Mutating a minibinder against a glycerophosphodiester phosphodiesterase from Dermabacteraceae

Target sequence: MPSSTTSGADRRTDRRADSRRAPASRFLPGPRPRRIAHRGLALDGAENTLRAFEDALAAGADMLETDTRATADGLALAVHDEDLLRTAGDPRRIAELTAEQAGGVRLAGGEPLAMLEDVLGSFPDVPVNIDVKAPSAIGPAVSAIARTRSADRVCIAGFDGAIVRRTIRTVQAATGTLPVHSPSRGVMASFLAARAVEAPDRVIRRILAPYGALQVPEQHQGYQVVTEANVAAAHRAGCEVHVWTVDDPVTMHDLLVKGVDGIITNRVDLLSELLDGA

Starting binder sequence: MPSSSSVLEFALAVFGALNGESAEEVRRRIERYRRRARSATSRERRRALRRFRRVLASGDDSSSEEVAAALEEIFAVSGDLRDARRLVREA

Co-folded model of the target and the binder:
């Protein structure tokens, strides 16, 4: 991380290098490149827990990422899978539990499931990317966001654009603030198709106008999604590029060289080591 | 960047994979579009171009999904990357 050791004179001499930087972003405030902790930092396997989120922040995360599903009685939990088999050895489905039953579940190291409200409330200055996994989670997630007054620091994500659109509109109706949101799979495909046919920048801007960041894989089925040219095109449209899920430091470095604005990783500790130790 | 001969395959593979289709389903979709493109008339191509122009001119928030559909129509009537690029450039 040479910028922390760079004198003010060097920054002035780097003004030409800075002209290659992205235009002002429509995404959440915060430093770039963003260190985005995928389900926290959970080397012991207790993902999406308050402990994992605390550990991620202690390791230098700038932003947290979590997933949400709702219990049968409308409690938003930080949880990815439809059931608890992988994380707790418990085959019960989240949507079929009551909040009381969910409160009895223990993950690795005895960690309880986290309520989304507690994730948002315990870290009130931290931006959070929230993947809303099912329609039944929309109302409960909106309630958690409203009660913690976090609408201006969340990004609503999901591959299903209808869930995302309904979530952000419902947050707006409840709080007066329209949160930022991540493009759906269809929008990602549109961007790539437009890039492939060398569509003019006005087409790219139309595709990306509703969004502050593209949150994409590095490649898909052998096709490179993240290239220096694609990152530059997103930047010209005012959109950040965040790449998921990248746990290998060599790959992290290569993506940063291409100009990506954030890394979504299970290993935010390694990302911090890369960025602070350089 | 993919070669010009593979741009239709790339775009359709991305659309298919992002919609959860298997590799076999994606291959069948690509072959269907190739057959359709080889038989596309000048009238069909002009219709695809007009659709793309209308979506771009609208300027509304639904344009990202509508742009995707309009691009898919362009690919459905284009024989290769060069042809698709020409149609988009004319919009």
């Amino acid at each position: 991380m040479p910028s922390s050791t760079t004198s003010g004179a060097d920054r002035r001499t780097d003004r030409r290098a800075d002209s290659r930087r992205a235009p002002a972003s429509r995404f959440l405030p915060g430093p770039r490149p963003r260190r985005i902790a995928h389900r926290g930092l959970a080397l012991d396997g207790a993902e999406n827990t308050l402990r994992a989120f605390e550990d991620a922040l202690a390791a230098g995360a700038d932003m947290l990422e979590t997933d949400t599903r709702a219990t049968a009685d409308g409690l938003a939990l930080a949880v990815h899978d439809e059931d608890l088999l992988r994380t707790a050895g418990d085959p019960r489905r989240i949507a079929e539990l009551t909040a009381e039953q969910a409160g009895g579940v223990r993950l690795a190291g005895g960690e309880p499931l986290a309520m989304l409200e507690d994730v948002l409330g315990s870290f009130p200055d931290v931006p959070v990317n929230i993947d809303v996994k099912a329609p039944s989670a929309i109302g409960p997630a909106v309630s958690a966001i409203a009660r913690t007054r976090s609408a201006d620091r969340v990004c609503i994500a999901g591959f299903d654009g209808a869930i995302v659109r309904r979530t952000i509109r419902t947050v707006q109706a409840a709080t007066g603030t329209l949160p930022v949101h991540s493009p759906s799979r269809g929008v990602m495909a549109s961007f790539l198709a437009a890039r492939a046919v060398e569509a003019p920048d006005r087409v790219i801007r139309r595709i990306l106008a509703p969004y502050g960041a593209l949150q994409v894989p590095e490649q898909h089925q052998g096709y490179q999604v993240v290239t220096e040219a694609n990152v530059a095109a997103a930047h010209r449209a005012g959109c950040e590029v965040h790449v998921w899920t990248v746990d290998d430091p060599v790959t992290m470095h290569d993506l940063l060289v291409k100009g990506v604005d954030g890394i979504i990783t299970n290993r935010v500790d390694l990302l911090s080591e890369l960025l602070d130790g350089a | 960047m993919p070669s010009s001969s593979s741009v239709l395959e790339f775009a359709l593979a991305v659309f298919g994979a992002l919609n959860g289709e298997s590799a076999e389903e994606v291959r069948r979709r690509i072959e269907r579009y190739r057959r359709r493109a080889r038989s596309a008339t000048s009238r069909e191509r002009r219709r695809a171009l007009r659709r793309f122009r209308r979506v771009l001119a609208s300027g509304d928030d639904s344009s990202s999904e509508e742009v995707a559909a309009a691009l898919e129509e362009i690919f459905a009537v284009s024989g290769d990357l060069r042809d698709a690029r020409r149609l988009v450039r004319e919009a």

All structures and binding outcomes below were predicted computationally, and none was measured in an experiment.

Step 1. V67L lengthened a side chain in binder helix 4 that rested against target Ile207. Predicted affinity was about the same, and the starting design remained the incumbent. Leu67 kept that contact and reached target Ser190, while the pose shifted and binder Arg85 lost its hydrogen bond to the backbone of target Ala196. The site appeared to accept either aliphatic residue.

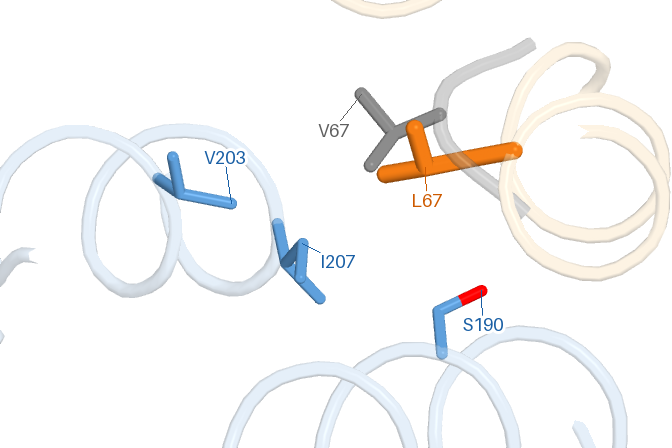
V67L beside target Ser190, Val203 and Ile207, with the old side chain gray, the new one orange and target residues blue. Each close-up shows one of several predicted models, with close polar atoms joined by dashes; only those that persist from model to model count as bonds in the text.

Step 2. R85T replaced an arginine in binder helix 5 that hydrogen-bonded to the backbone of target Ala196, lay against Val197 and Glu198, and formed a salt bridge with that glutamate. The mutation was predicted to weaken binding and was discarded. The variant could not be placed reliably on the target. Threonine is short and uncharged, so it probably could not replace the arginine's combination of reach, packing and charge pairing.

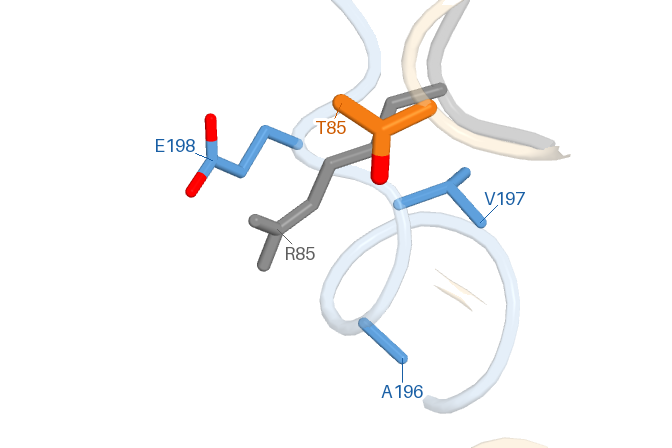
R85T with target Ala196, Val197 and Glu198.

Step 3. P2Y+V14K+R85H changed binder Pro2, a loop residue without a steady contact, Val14, which met target Leu192 from helix 1, and Arg85, the partner of target Glu198. The variant was inferior by the score and was dropped. Its position on the target was uncertain. Histidine is shorter than arginine and mostly neutral, and Lys14 would bring a charge toward a hydrophobic neighbor; either could have contributed.

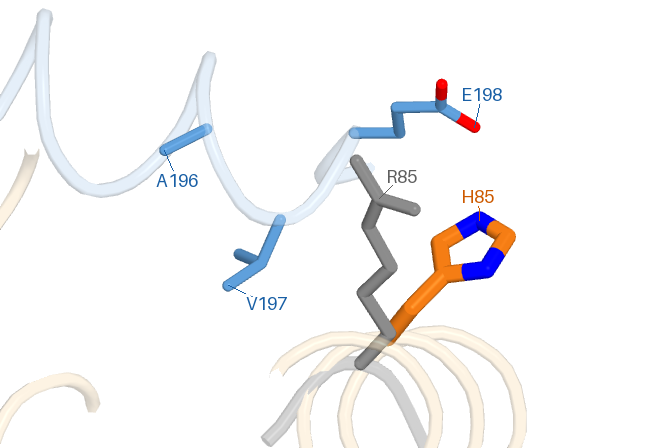
R85H with target Ala196, Val197 and Glu198.

Step 4. S64T added a methyl group in binder helix 4, where the serine only grazed target Val187, Ser190, Ile207 and Tyr211. The modelled interaction was essentially unchanged, and the incumbent stayed. Thr64 also made only glancing contacts. Elsewhere, binder Phe15 reached target Ala193 while binder Glu65 lost its salt bridge to target Arg165, so gains and losses may have offset each other.

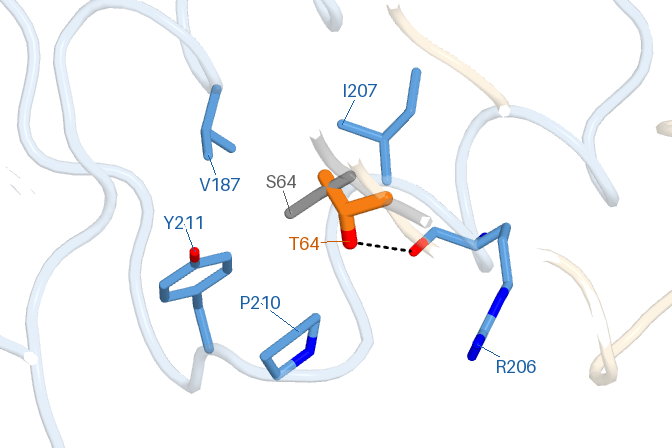
S64T among target Val187, Arg206, Ile207, Pro210 and Tyr211.

Step 5. F10V+S63N+A91E altered binder Phe10, which leaned on target Tyr223 from helix 1, and two loop residues, Ser63 and Ala91, that had no lasting contact. Predicted affinity was lower, and the mutations were not kept. No dependable binding geometry emerged. Losing the aromatic ring next to Tyr223 was a plausible cause, although it was not tested separately.

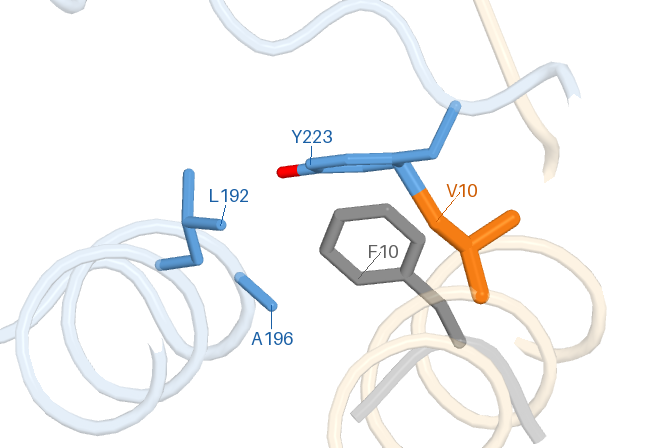
F10V with target Leu192, Ala196 and Tyr223.

Step 6. L18K+A91L replaced binder Leu18, which sat against target Arg185, Met188 and Ala189 from helix 1, and the free terminal Ala91. The modelled interaction got stronger, and this variant became the incumbent. Lys18 touched target Gly186, Leu91 made a backbone hydrogen bond with target Arg202, and binder Phe15 gained contact with target Ser190. The new attachment at the chain end may have helped, as may a resettling of helix 1, but the two mutations could not be credited separately.

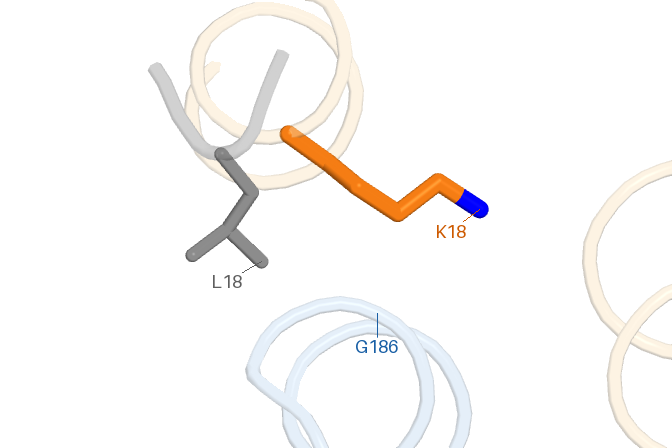
L18K near target Gly186, with the earlier binder superposed on the variant's pose.

Step 7. F15Y+G59A+D61N changed binder Phe15, which covered target Ala189, Ser190 and Ala193 from helix 1, and two loop residues: Gly59, which brushed target Arg206, and Asp61, which had no steady partner. The variant was comparable by the score and was not adopted. Tyr15 retained only Ala189, Ala59 had no stable contact, and Asn61 skimmed target Pro210. A new backbone hydrogen bond between binder Ser58 and target Arg206 may have compensated for the reduced packing.

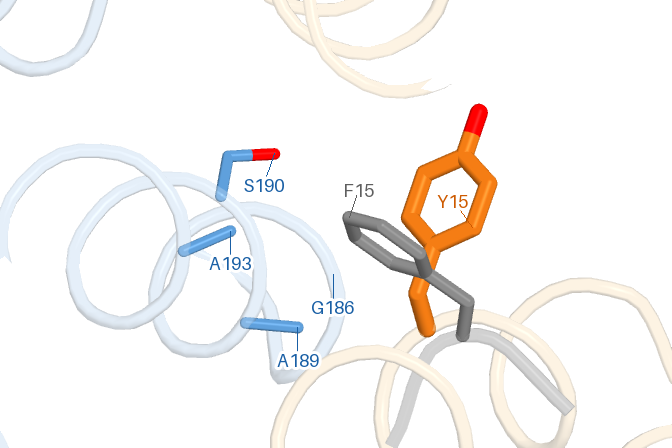
F15Y with target Gly186, Ala189, Ser190 and Ala193.

Step 8. S64D put a carboxylate in place of the binder serine, which in the incumbent lay loosely near target Arg206, Ile207 and Pro210. The mutation was predicted to strengthen binding and was carried forward. Asp64 settled against target Val187 and Tyr211 and hydrogen-bonded to the tyrosine. Binder Ser6 also engaged target Tyr223, although binder Leu56 lost its backbone hydrogen bond to Arg206. A carboxylate is a good acceptor for a tyrosine hydroxyl, which probably explained why aspartate helped where threonine had not.

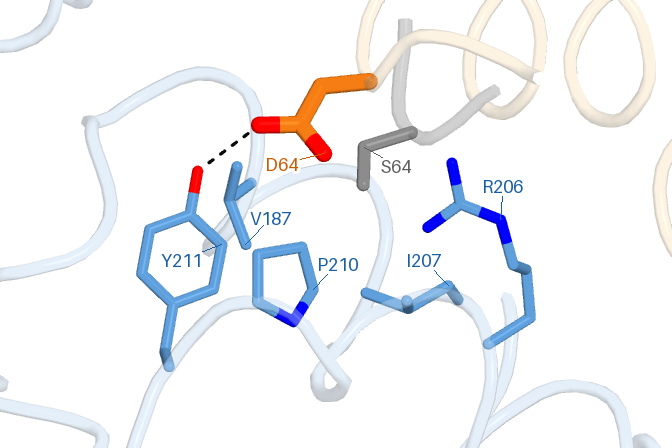
S64D among target Val187, Arg206, Ile207, Pro210 and Tyr211.

Step 9. P2M+F15M placed methionine at binder Pro2, still without a partner, and at Phe15, still over target Ala189, Ser190 and Ala193. Predicted affinity hardly moved, so the incumbent stood. Met2 found no steady contact, and Met15 touched the same patch as the ring had, but only lightly. As with tyrosine in step 7, this suggested some freedom among large, mostly nonpolar side chains at position 15.

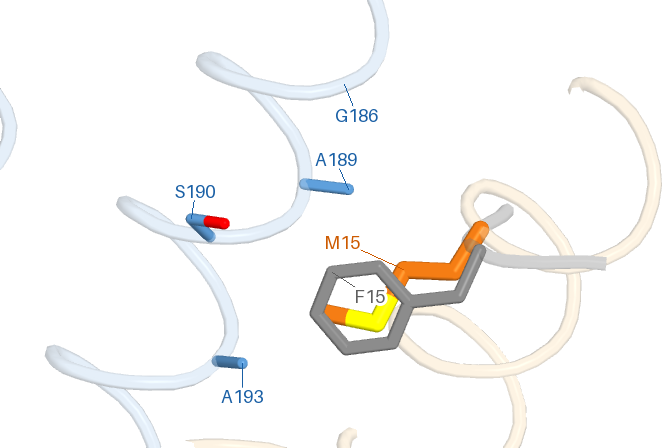
F15M with target Gly186, Ala189, Ser190 and Ala193.

Step 10. V7I+A11M+F52L changed three contacting binder residues: Val7 and Ala11 in helix 1, against target Ala196 and Ala193 respectively, and Phe52 in helix 3, against target Val203. The variant was superior by the score and took over as incumbent. None of the new side chains held a steady target contact. Binder Phe10 gained target Ala193 and Ala196 while leaving Leu192, and binder Ala13 made a backbone hydrogen bond with target His220. Direct contacts of the mutated residues did not explain the gain, which may have come from repositioning helix 1.

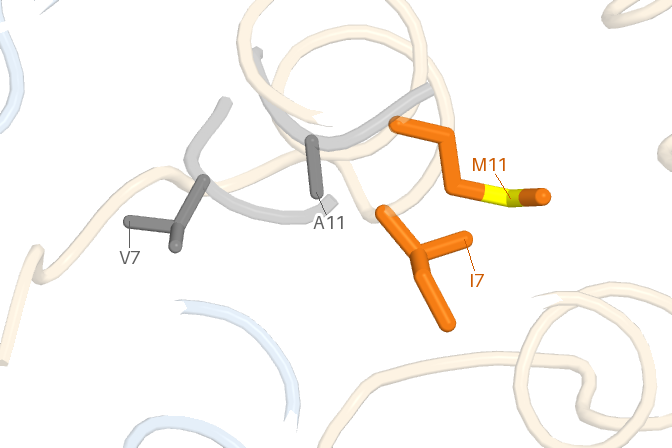
V7I and A11M, with the earlier binder superposed on the variant's pose and no target residue near enough to draw.

Step 11. E9K+D64E+R85E changed binder Glu9, which grazed target Tyr223 from helix 1, Asp64, which met target Val187 and Tyr211, and Arg85, which held target Ala196, Val197 and Glu198. The modelled interaction got weaker, and the variant was set aside. Lys9 remained peripheral. Glu64 kept Val187 and the Tyr211 hydrogen bond, and added a salt bridge to target Arg165 and a hydrogen bond to Ser184. Glu85 lost the arginine's polar interactions and placed a negative charge beside Glu198. That repulsion was a likely contributor, consistent with the cost of removing Arg85 alone in step 2.

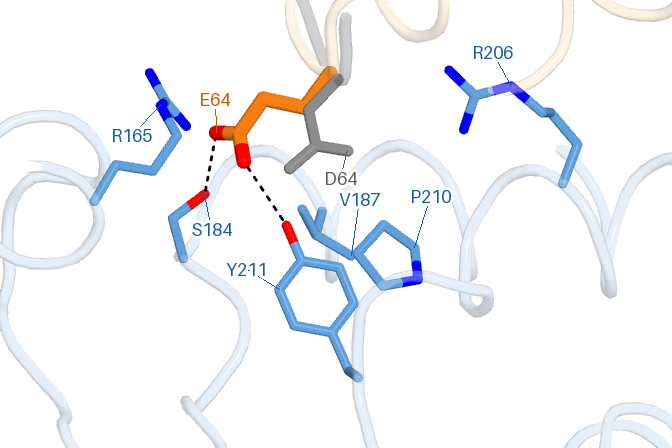
D64E with target Arg165, Ser184, Val187, Arg206, Pro210 and Tyr211.

Step 12. F10V+V55I+A68P altered binder Phe10, now against target Ala193, Ala196 and Tyr223 with a backbone hydrogen bond to the last. It also changed Val55 in helix 3 and Ala68 in helix 4, which lightly touched target Arg206 and Ser190 respectively. Predicted affinity was far lower, and the incumbent was retained. Val10 lost Ala193 and the hydrogen bond, Ile55 stayed marginal, and Pro68 pressed against Ser190. Binder Ala13 and Ser62 also lost their backbone hydrogen bonds to the target. Proline lacks the amide hydrogen used in helical bonding, so distortion of helix 4 may have compounded the loss of the ring.

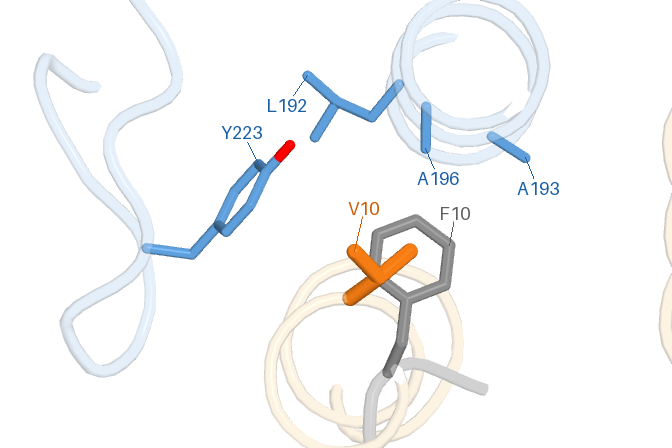
F10V with target Leu192, Ala193, Ala196 and Tyr223.

Step 13. V14L+A17E+K18A remodelled part of binder helix 1. Val14 touched target Ala189 and Leu192, Ala17 made a backbone hydrogen bond with target Arg185, and Lys18 no longer had a steady contact. The set was predicted to strengthen binding and became the incumbent. Leu14 kept the valine's partners and reached target His220, Glu17 hydrogen-bonded to His220 and Gln221, and Ala18 fitted against Arg185. Binder Met11 now met target Leu192 and Ala193, while Phe10 traded Ala193 and Ala196 for His220. Fuller packing, new polar bonds and removal of a positive charge near Arg185 could each have contributed.

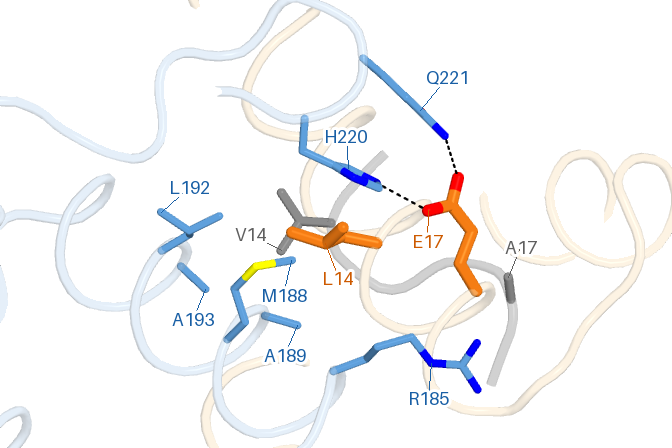
V14L and A17E with target Arg185, Met188, Ala189, Leu192, Ala193, His220 and Gln221.

Step 14. F15Q+D64E+L81V replaced binder Phe15, over target Ala189, Ser190 and Ala193, Asp64, at target Val187 and Tyr211, and Leu81, which reached target Ala196 and Val197 from helix 5. The variant was far inferior by the score and was abandoned. Gln15 and Val81 kept only faint contacts. Glu64 again paired with target Arg165 and Ser184, but lost the hydrogen bond to Tyr211. Thinner cover over the hydrophobic patches probably mattered, and the longer acid may have added to the cost.

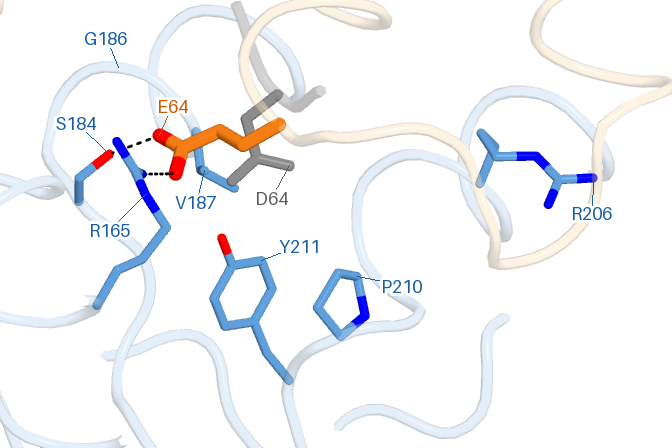
D64E with target Arg165, Ser184, Gly186, Val187, Arg206, Pro210 and Tyr211.

Step 15. I7V+R89A+E90Q shortened binder Ile7, by then touching target Tyr223, and neutralized Arg89 and Glu90, helix 5 residues without steady target partners. The modelled interaction stayed about level, and the mutations were left behind. Val7 still met Tyr223, and positions 89 and 90 remained free. Binder Met1 lost its contact with Tyr223, which suggested that this terminal contact mattered little.

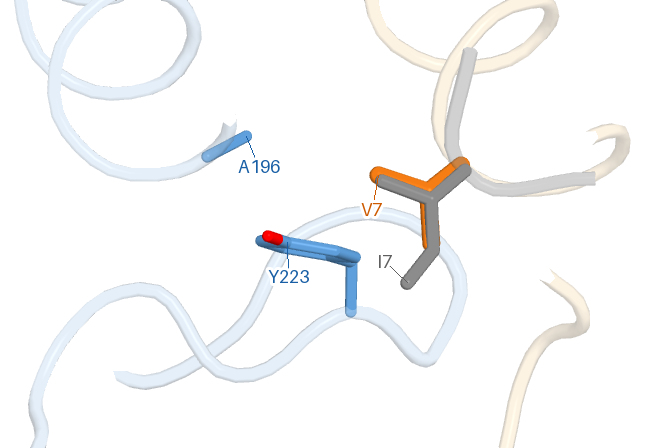
I7V with target Ala196 and Tyr223.

Step 16. E17I+D64E+A68F changed binder Glu17, hydrogen-bonded to target His220 and Gln221, Asp64, hydrogen-bonded to target Tyr211, and Ala68, just within reach of target Ser190. The combination was predicted to weaken binding greatly and was not kept. Ile17 touched target Arg185, Met188 and His220 but could not make the glutamate's hydrogen bonds. Glu64 exchanged Tyr211 for Arg165 and Ser184. Phe68 lay against target Ala189 and Ser190, while binder Phe15 lost Ser190, possibly through crowding. The added nonpolar contacts apparently did not make up for these losses.

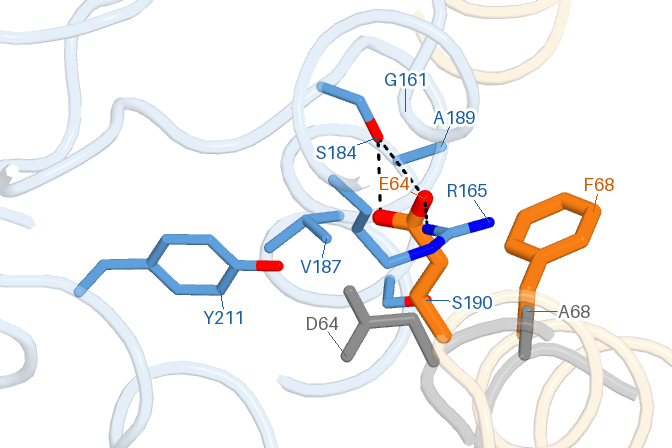
D64E and A68F with target Gly161, Arg165, Ser184, Val187, Ala189, Ser190 and Tyr211.

The best design was the incumbent from step 13, which carried V7I+A11M+V14L+A17E+K18A+F52L+S64D+A91L, position 18 having passed from leucine through lysine to alanine. It was far superior to the start by the score, and its interface was predicted with confidence.

Final binder sequence: MPSSSSILEFMLALFGEANGESAEEVRRRIERYRRRARSATSRERRRALRRLRRVLASGDDSSDEEVAAALEEIFAVSGDLRDARRLVREL

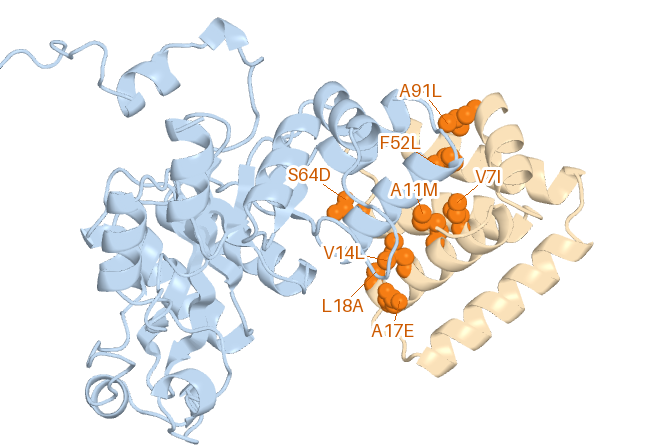
The whole final complex, with the target pale blue, the binder pale orange and side chains that differ from the start as orange spheres.

The predictions favored broad nonpolar cover of the target surface from Ala189 to Val197. Binder Met11, Leu14 and Phe15 supplied it from helix 1, with Phe10 against target His220 and Tyr223, and binder Leu71, Phe75, Leu81 and Val88 supplied it from helices 4 and 5. Binder Leu56 and Val67 lay along target Arg206, which also hydrogen-bonded to the binder loop at Gly59 and Ser62. There was some latitude, since leucine at binder position 67, valine at 7, and tyrosine or methionine at 15 appeared in variants with little predicted change.

Around this cover, the predictions favored polar side chains of matching length and charge. The clearest cases, each isolated by a single mutation, were binder Arg85 opposite target Glu198 and binder Asp64 at target Tyr211. The best design also had Glu17 facing target His220 and Gln221, a small Ala18 beside target Arg185, and Glu65 paired with target Arg165.

The predictions argued most directly against giving up binder Arg85. They also disfavored variants with valine at binder position 10 or 81, lysine at 14, glutamine at 15, isoleucine at 17, or proline or phenylalanine at 68, although these came only in combinations. Glutamate at 64 likewise appeared only in combinations that scored worse, despite forming a salt bridge each time, so a new contact was not in itself evidence of higher predicted affinity.